# Nanobody edits against thiamine-phosphate synthase

The target was thiamine-phosphate synthase, an enzyme of vitamin B1 biosynthesis, from a Gammaproteobacteria bacterium; the sequence may cover only one domain. The site was a mostly helical surface that mixed acidic and hydrophobic side chains. Nothing was assayed, so all structures and effects on binding here are a model's predictions.

Target sequence: MNLKGIYAITDDALLAERNIAEVIESVLQAGISMLQYRGKSGSKSLKLEQSSEILDLCQLYDVPLIINDDLPLCKTIGAHGIHLGDEDENLQEARLRLGNEAIIGVTCHSSLQAAIAAEEAGADYIAFGRFYPSKTKPEAPKAHIHILREAQAMLSVPIVAIGGINAENGAALITAGADMLAVVHSVFGTSEISANTKRLVDLFRP

Starting nanobody: QVQLVESGGGLVQAEGSLRLSCLVSGDTDMDGMEGWYRQAPGKQREFVARIHRSGGPLYADSVRGRFTISKDNSKKTLYLQMGSLQPEDTAVYYCRLIDEELYWGQGTQVTVSS

In silico complex, binder last:
């Protein structure tokens, strides 16, 4: 599994008054490498409809769709994987129910020890954050950039960096050891979705 | 209780045409998202085409220009008109409906001979 590039993450509020299919297709066309559906509000039926619509588009562009937290939803629609918080019990259940081909990612915040444990438990990638100030959670605990180099030396699974990332500050994280940059606002919080996503994707060009 | 029953599959020569039907029964207005998927032997189920209430039809690249999805709400039936069929279109075709829950039909076999 070669997870490298931009990992776009949806946000209900940023998509609320937009045509979801048009937005998601624009992001896929710009060349992202992975997409996460993160539905925090709305009815069960709305989440099912939105995630299914997004999955169909992801399949057309051969981009994995990851579901945030919701194991039943992931299983029901047949998404490519799931992203979990830092509880080991969730990972073991997710692997049992989703099988060996599913992509399972784990939030590790700023803890190298949590990342080592997650890899040993069978995570396919781990995520550190938040590296930069975030509009949504300005008081979130910060991860220091040196954790990426330490993790790169100790882990075999891909490393995802998240939190306040944009086209101006992302290169430093890649140089430090991040395999993927997870982005919410720089992709979905702008009127120039295609152009800004392309700028982010270009950070991974030689 | 919503049920989906596909029909119209069969054996057809290359360059031929078929029309698949999916009859929907139960308590639904077919006002959600309806689509067709297919699964060839040894492969994962793949998207073919869909209709969504908030947008026009969407087609997989491999079928665009050859297949047409449509529906008739008065008959509660989803259709897939397949033209210019090729051997690689051989698969079991499934209809899918999303209406509060996700529903699949049992599938209909389409076999395209060379």
């Amino acid at each position: 599994m070669n997870l490298k590039g931009i990992y776009a993450i949806t946000d209900d509020a940023l998509l609320a008054e937009r045509n979801i299919a048009e937005v998601i297709e624009s992001v896929l066309q710009a060349g992202i490498s992975m997409l996460q559906y993160r539905g925090k509000s709305g009815s069960k039926s709305l989440k099912l409809e939105q995630s299914s619509e997004i999955l169909d588009l992801c399949q057309l562009y051969d981009v994995p769709l990851i579901i945030n937290d919701d194991l039943p939803l992931c299983k029901t629609i047949g998404a490519h994987g799931i992203h979990l918080g830092d509880e080991d019990e969730n990972l073991q259940e997710a692997r049992l129910r989703l099988g060996n081909e599913a992509i399972i990612g784990v939030t590790c915040h700023s803890s190298l020890q949590a990342a080592i444990a997650a890899e040993e438990a069978g995570a396919d990638y781990i995520a550190f954050g938040r590296f930069y100030p975030s509009k949504t959670k300005p008081e979130a605990p910060k991860a220091h950039i040196h954790i990426l180099r330490e993790a790169q030396a100790m882990l075999s699974v891909p490393i995802v960096a998240i939190g306040g990332i944009n086209a101006e500050n992302g290169a430093a994280l890649i140089t430090a050891g991040a395999d993927m940059l997870a982005v919410v606002h720089s992709v979905f919080g702008t009127s120039e979705i295609s152009a800004n996503t392309k700028r982010l994707v270009d950070l991974f060009r030689p | 209780q919503v049920q989906l029953v596909e029909s119209g599959g069969g054996l057809v020569q290359a360059e031929g045409s078929l029309r698949l039907s999916c009859l929907v029964s139960g308590d639904t207005d077919m006002d959600g998202m309806e689509g067709w998927y297919r699964q060839a032997p040894g492969k994962q189920r793949e998207f073919v085409a869909r209709i969504h209430r908030s947008g026009g039809p969407l087609y997989a690249d491999s079928v665009r220009g050859r297949f047409t999805i449509s529906k008739d709400n008065s008959k509660k039936t989803l259709y897939l008109q397949m033209g210019s069929l090729q051997p690689e279109d051989t698969a079991v075709y499934y209809c899918r409906l999303i209406d509060e829950e996700l529903y699949w039909g049992q599938g209909t076999q389409v076999t395209v001979s060379s």

Numbering runs sequentially along each chain and follows no antibody scheme.

At the start, the target's Asp56 was surrounded by the binder's Tyr37, Phe47, Arg50 and Arg96. From CDR1, Met33 lay against the target's Ser52 and Glu53, while CDR2 reached its Glu49, Glu53 and Leu60, and CDR3 its Leu48, Glu49, Thr76 and Ile77. A script chose the edits, and each mutant was built on and compared with the working design, the best one so far.

## R53K, L58F and Y59R

This CDR2 mutant came out far behind in the prediction. The binder's Arg53 had formed a salt bridge with the target's Glu49, Leu58 had rested on the target's Leu60, and Tyr59 had grazed that same leucine. Lysine kept the charge, while phenylalanine added bulk. The mutant could not be placed reliably, leaving the cause open.

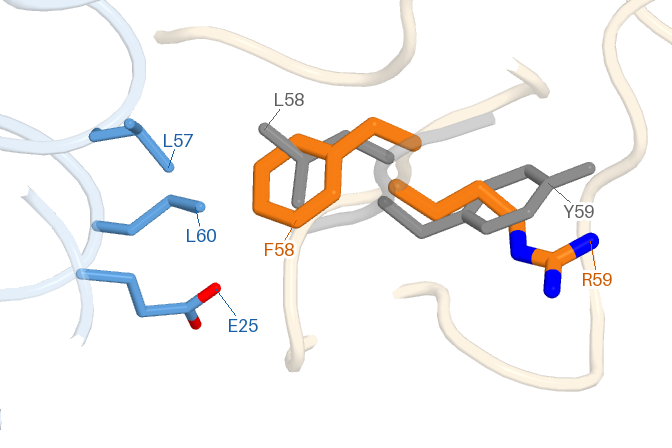
L58F and Y59R near the target's Glu25, Leu57 and Leu60, with old side chains gray, new ones orange and target residues blue. Only one of the repeated predictions is pictured each time, with dashes for its possible hydrogen bonds; the discussion ignores those that don't recur across predictions.

## R50I, E100L and L102A

Together these edits were computed to be strongly unfavorable, and no dependable pose emerged. Isoleucine could not replace the salt bridges from the binder's Arg50 to the target's Glu53 and Asp56. Alanine removed most of Leu102, which had covered the target's Leu48, Thr76 and Ile77. Either loss may have mattered more than changing the peripheral Glu100.

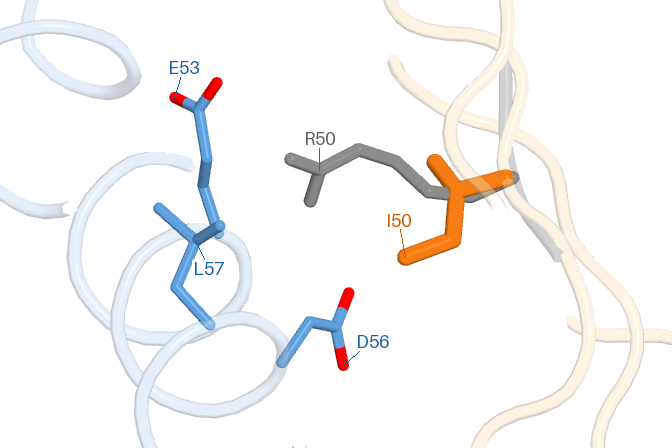
R50I, laid onto the earlier design's pose, with the target's Glu53, Asp56 and Leu57.

## I98V, D99A and E101D

The prediction put this CDR3 mutant ahead, and it became the working design. The binder's Val98 kept isoleucine's packing against the target's Leu48 and Glu49. Ala99 now brushed the target's Ser45 and Leu48, and Asp101 its Lys44 and Leu48. Dropping a negative charge near an acidic helix may have helped, though the contacts changed too little to say.

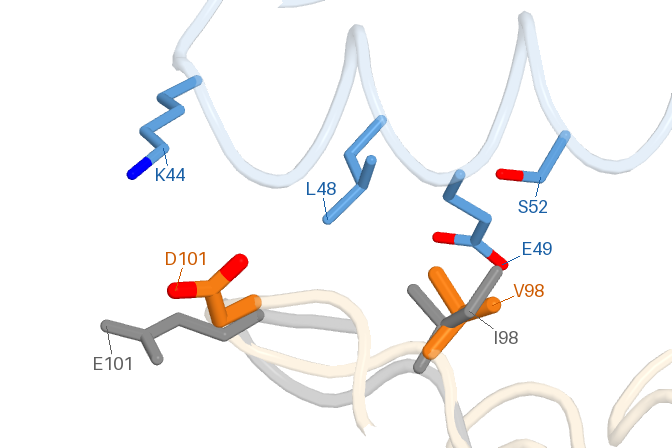
I98V and E101D beside the target's Lys44, Leu48, Glu49 and Ser52.

## M33L and E100D

This pair was computed to be favorable and was carried forward. The binder's Leu33 sat against the target's Ser52 and Glu53, as methionine had, and Asp100 added only a glancing contact with the target's Lys44. Leucine is less flexible than methionine and may have been easier to hold in place, but the contacts gave no clear explanation.

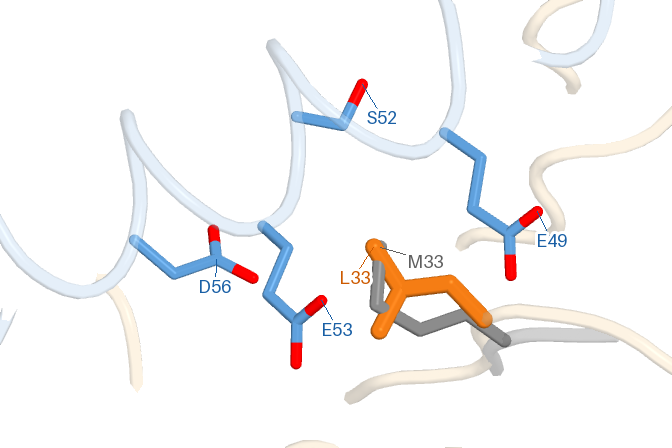
M33L with the target's Glu49, Ser52, Glu53 and Asp56.

## L33K, R50N, Y59N and L102Y

With these edits the mutant fell far behind in the prediction and had no trustworthy pose. A charge replaced the binder's hydrophobic Leu33, and a large ring replaced Leu102 beside the target's Thr76 and Ile77. The binder also gave up Arg50, by then bridging only the target's Glu53, and the marginal Tyr59. The effects could not be separated.

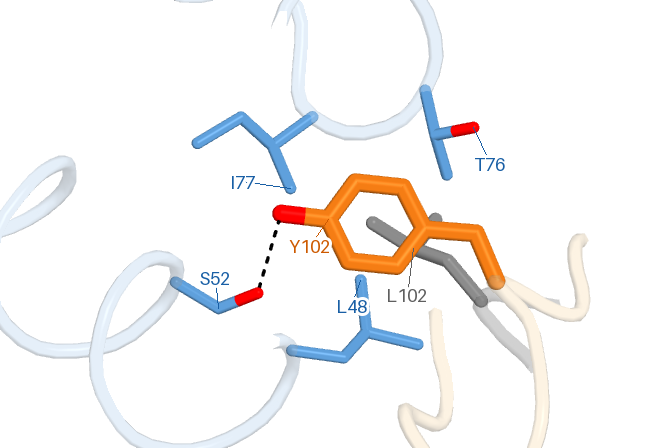
L102Y near the target's Leu48, Ser52, Thr76 and Ile77.

## Y59R, R96L and L102P

The combination was computed to be highly unfavorable, and its placement was uncertain. R96L removed the CDR3 salt bridge to the target's Asp56, plausibly leaving that carboxylate short of partners. Proline at binder position 102 may also have distorted the loop beside the target's Thr76 and Ile77. Tyr59 had offered little direct contact to lose.

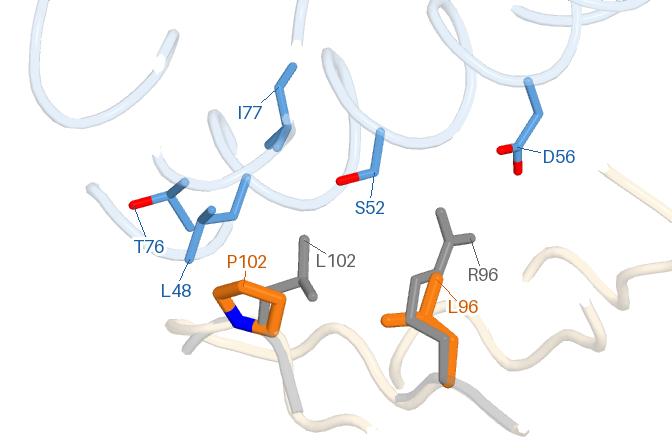
L102P and R96L, laid onto the earlier design's pose, with the target's Leu48, Ser52, Asp56, Thr76 and Ile77.

## L33F and L58R

This mutant also came out well behind in the prediction, without a credible pose. The binder's Leu58 had been lying on the target's Leu57 and Leu60, a nonpolar patch that seems ill suited to arginine. Phenylalanine at binder position 33 brought a wider side chain to the spot by the target's Ser52 and Glu53.

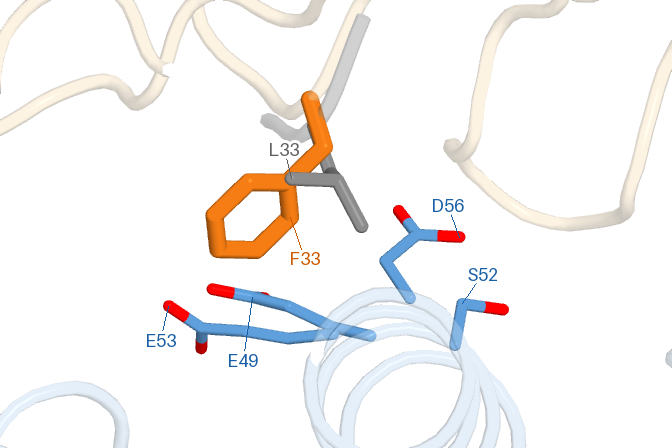
L33F beside the target's Glu49, Ser52, Glu53 and Asp56.

## V98I, A99V, D101S and L102S

These CDR3 edits were computed to be very unfavorable, and the complex could not be modelled with confidence. Isoleucine had already fitted at binder position 98, and positions 99 and 101 had made only faint contacts. That made serine at 102 a reasonable suspect, since it offered little nonpolar surface to the target's Thr76 and Ile77.

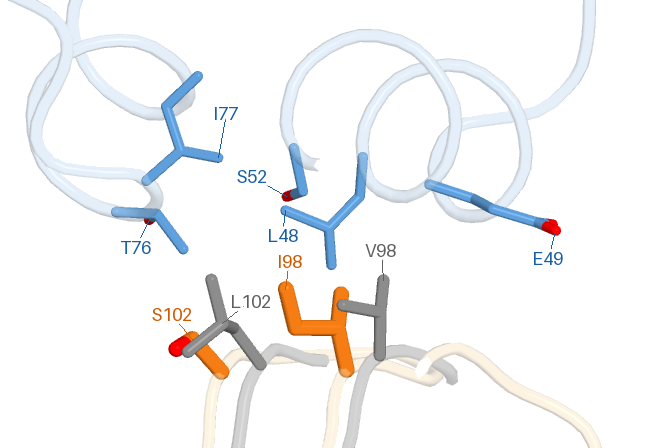
V98I and L102S with the target's Leu48, Glu49, Ser52, Thr76 and Ile77.

## L58V and L102H

The prediction left this pair far behind, again with no reliable pose. Both edits replaced binder leucines that had packed against the target. Valine may have been too short to span the target's Leu57 and Leu60, and histidine too polar or bulky for its Thr76 and Ile77.

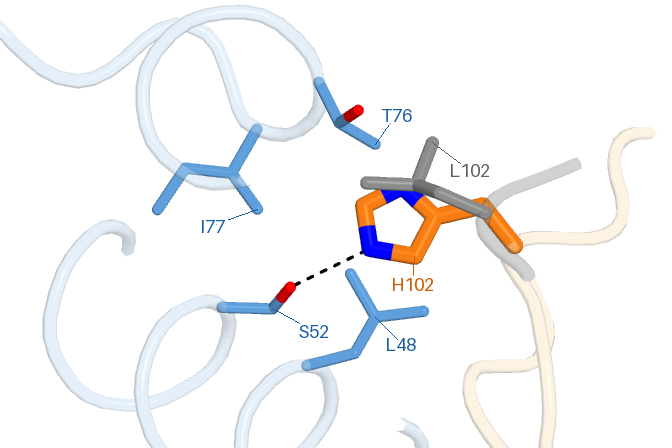
L102H near the target's Leu48, Ser52, Thr76 and Ile77.

## E34Q, H52S, P57L and L102V

This mutant came out far ahead in the prediction and became the working design. The binder's Val102 kept the target's Thr76 but let go of Ile77. H52S gave up a hydrogen bond to the target's Glu49 and most contact with Glu53, while the binder's Arg53 gained packing on Glu49. The binder's Val98 traded the target's Glu49 for Ser52, and framework Arg45 lost a backbone hydrogen bond to the target's Gln59.

Neither Gln34 nor Leu57 of the binder made steady contact, so the contacts did not account for so large a gain. Smaller side chains may have allowed a better fit, and E34Q removed another negative charge.

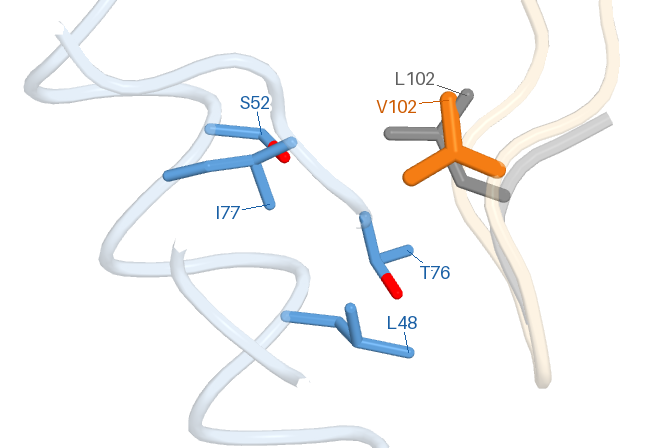
L102V with the target's Leu48, Ser52, Thr76 and Ile77.

## L33F, Y59I and R96K

These edits were computed to be unfavorable. Despite its charge, the binder's Lys96 only skimmed the target's Ser52 and Asp56, and the salt bridge disappeared, suggesting that arginine's reach and forked tip mattered. Phe33 kept leucine's partners, and Ile59 lost a faint contact. Added packing of the binder's Tyr37 on Asp56 and the return of Arg45's backbone hydrogen bond did not compensate.

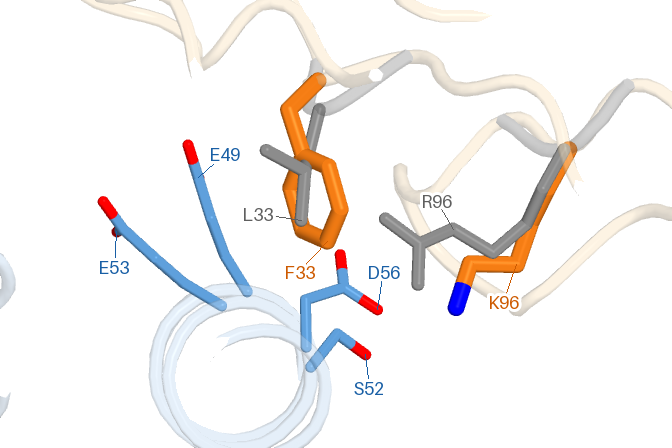
L33F and R96K beside the target's Glu49, Ser52, Glu53 and Asp56.

## T28V, M30F, G32A and V102Y

This mutant landed far behind in the prediction, despite gaining contacts. The binder's Tyr102 hydrogen-bonded to the target's Ser52 and packed against Ser52, Thr76 and Ile77. The binder's Leu58 also reached the target's Asp56, though Arg53 lost its packing on Glu49. Of the CDR1 edits, only Ala32 touched the target, lightly, at Glu49. An altered CDR1 shape or an oversized tyrosine could have been responsible.

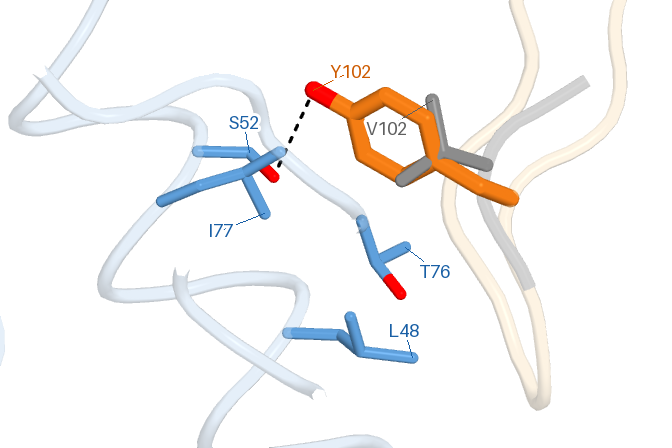
V102Y with the target's Leu48, Ser52, Thr76 and Ile77.

## S52G, L58S and V102L

The computed effect of these edits was strongly unfavorable, and no convincing pose was found. Serine at binder position 58 took away the hydrophobic cover for the target's Leu57 and Leu60. Glycine replaced a serine that had only grazed the target's Glu53, and may have loosened CDR2. Leucine at 102 had been compatible with a confident pose earlier.

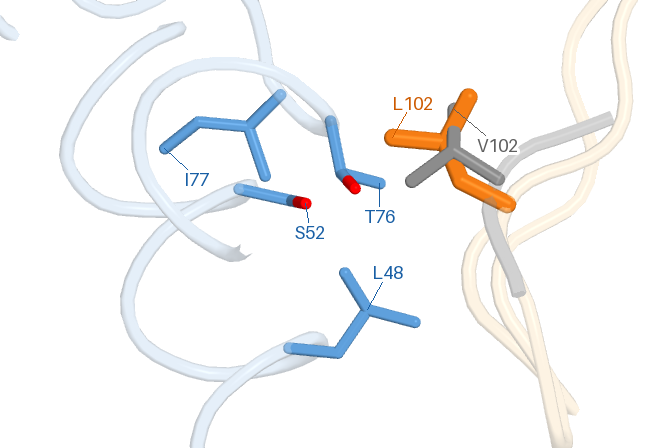
V102L near the target's Leu48, Ser52, Thr76 and Ile77.

## L33Q and V102N

This pair came out a long way behind in the prediction. The binder's Gln33 made only light contacts where leucine had packed, although Asn102 reached the target's Leu48 and hydrogen-bonded to the backbone of Thr76. The binder's Arg96 exchanged its salt bridge to the target's Asp56 for a hydrogen bond to Ser52, and Val98 lost its packing on that serine. These losses apparently outweighed the gains, which included Tyr37 packing on Asp56.

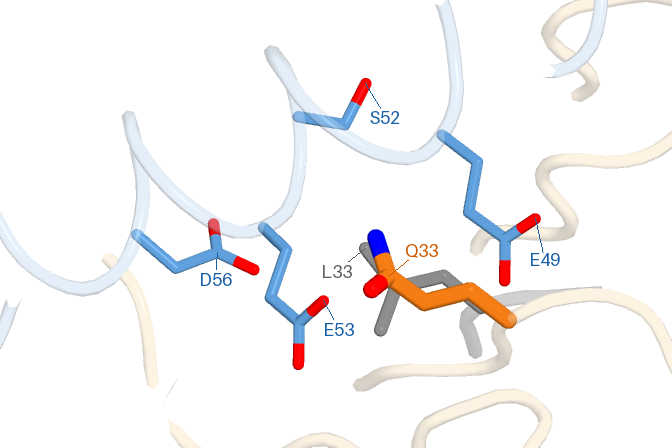
L33Q with the target's Glu49, Ser52, Glu53 and Asp56.

## R50N, S54D and G56S

This CDR2 mutant was computed to be favorable and became the working design. The binder's Asn50 gave up arginine's salt bridge to the target's Glu53 and hydrogen-bonded to Asp56 instead. Asp54 brushed the target's Asn19, and Ser56 made no steady contact. The binder's Tyr37, Phe47 and Val98 gained packing on the target's Asp56, Gln59 and Glu49, respectively, perhaps because a shorter side chain at 50 allowed a closer approach. R50N had earlier appeared in a losing mutant, so its context evidently mattered.

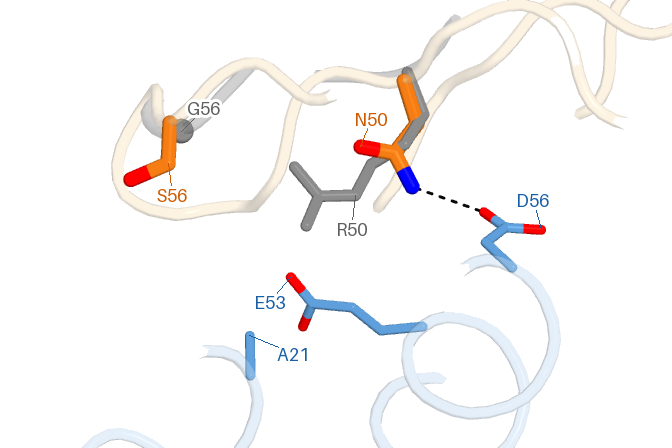
R50N and G56S with the target's Ala21, Glu53 and Asp56.

## L33F, L58Y and A99H

The prediction placed this mutant far behind. The binder's Tyr58 kept the target's Leu57 but traded Leu60 for Glu25, and Phe47 lost its packing on the target's Gln59. Phe33 extended its contacts to the target's Asp56, while His99 only grazed Ser45 and Glu49. The larger rings may have disturbed the fit at the leucine patch.

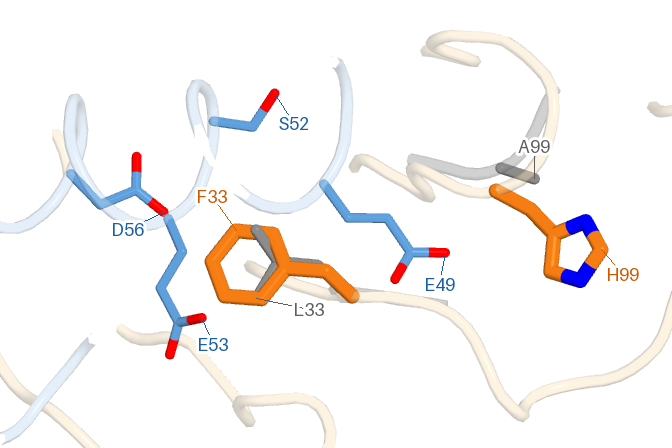
L33F and A99H beside the target's Glu49, Ser52, Glu53 and Asp56.

## The final design and the target's preferences

The best design carried M33L, E34Q, R50N, H52S, S54D, G56S, P57L, I98V, D99A, E100D, E101D and L102V. It came out far ahead of the start in the prediction, with a confidently modelled interface.

Final nanobody: QVQLVESGGGLVQAEGSLRLSCLVSGDTDMDGLQGWYRQAPGKQREFVANISRDGSLLYADSVRGRFTISKDNSKKTLYLQMGSLQPEDTAVYYCRLVADDVYWGQGTQVTVSS

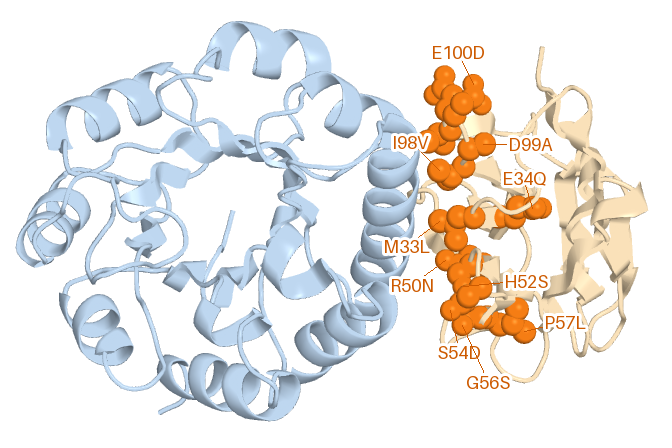
The whole final complex, with the target pale blue, the binder pale orange and side chains that differ from the start as orange spheres.

The predictions favored surrounding the target's Asp56 with polar partners: a salt bridge from the binder's Arg96 and hydrogen bonds from Tyr37 and Asn50. The binder's Arg53 paired with the target's Glu49, while framework Arg45 and Phe47 engaged its Gln59.

Around these, they favored modest aliphatic side chains on the binder: Leu33 against the target's Ser52 and Glu53, Leu58 on its Leu57 and Leu60, Val98 on its Leu48, Glu49 and Ser52, and Val102 on its Thr76. Edits always came in groups, so these preferences are inferred. The predictions argued against replacing the binder's Arg96 or Leu58, and against aromatic or polar side chains at 33 and 102, even where these added contacts.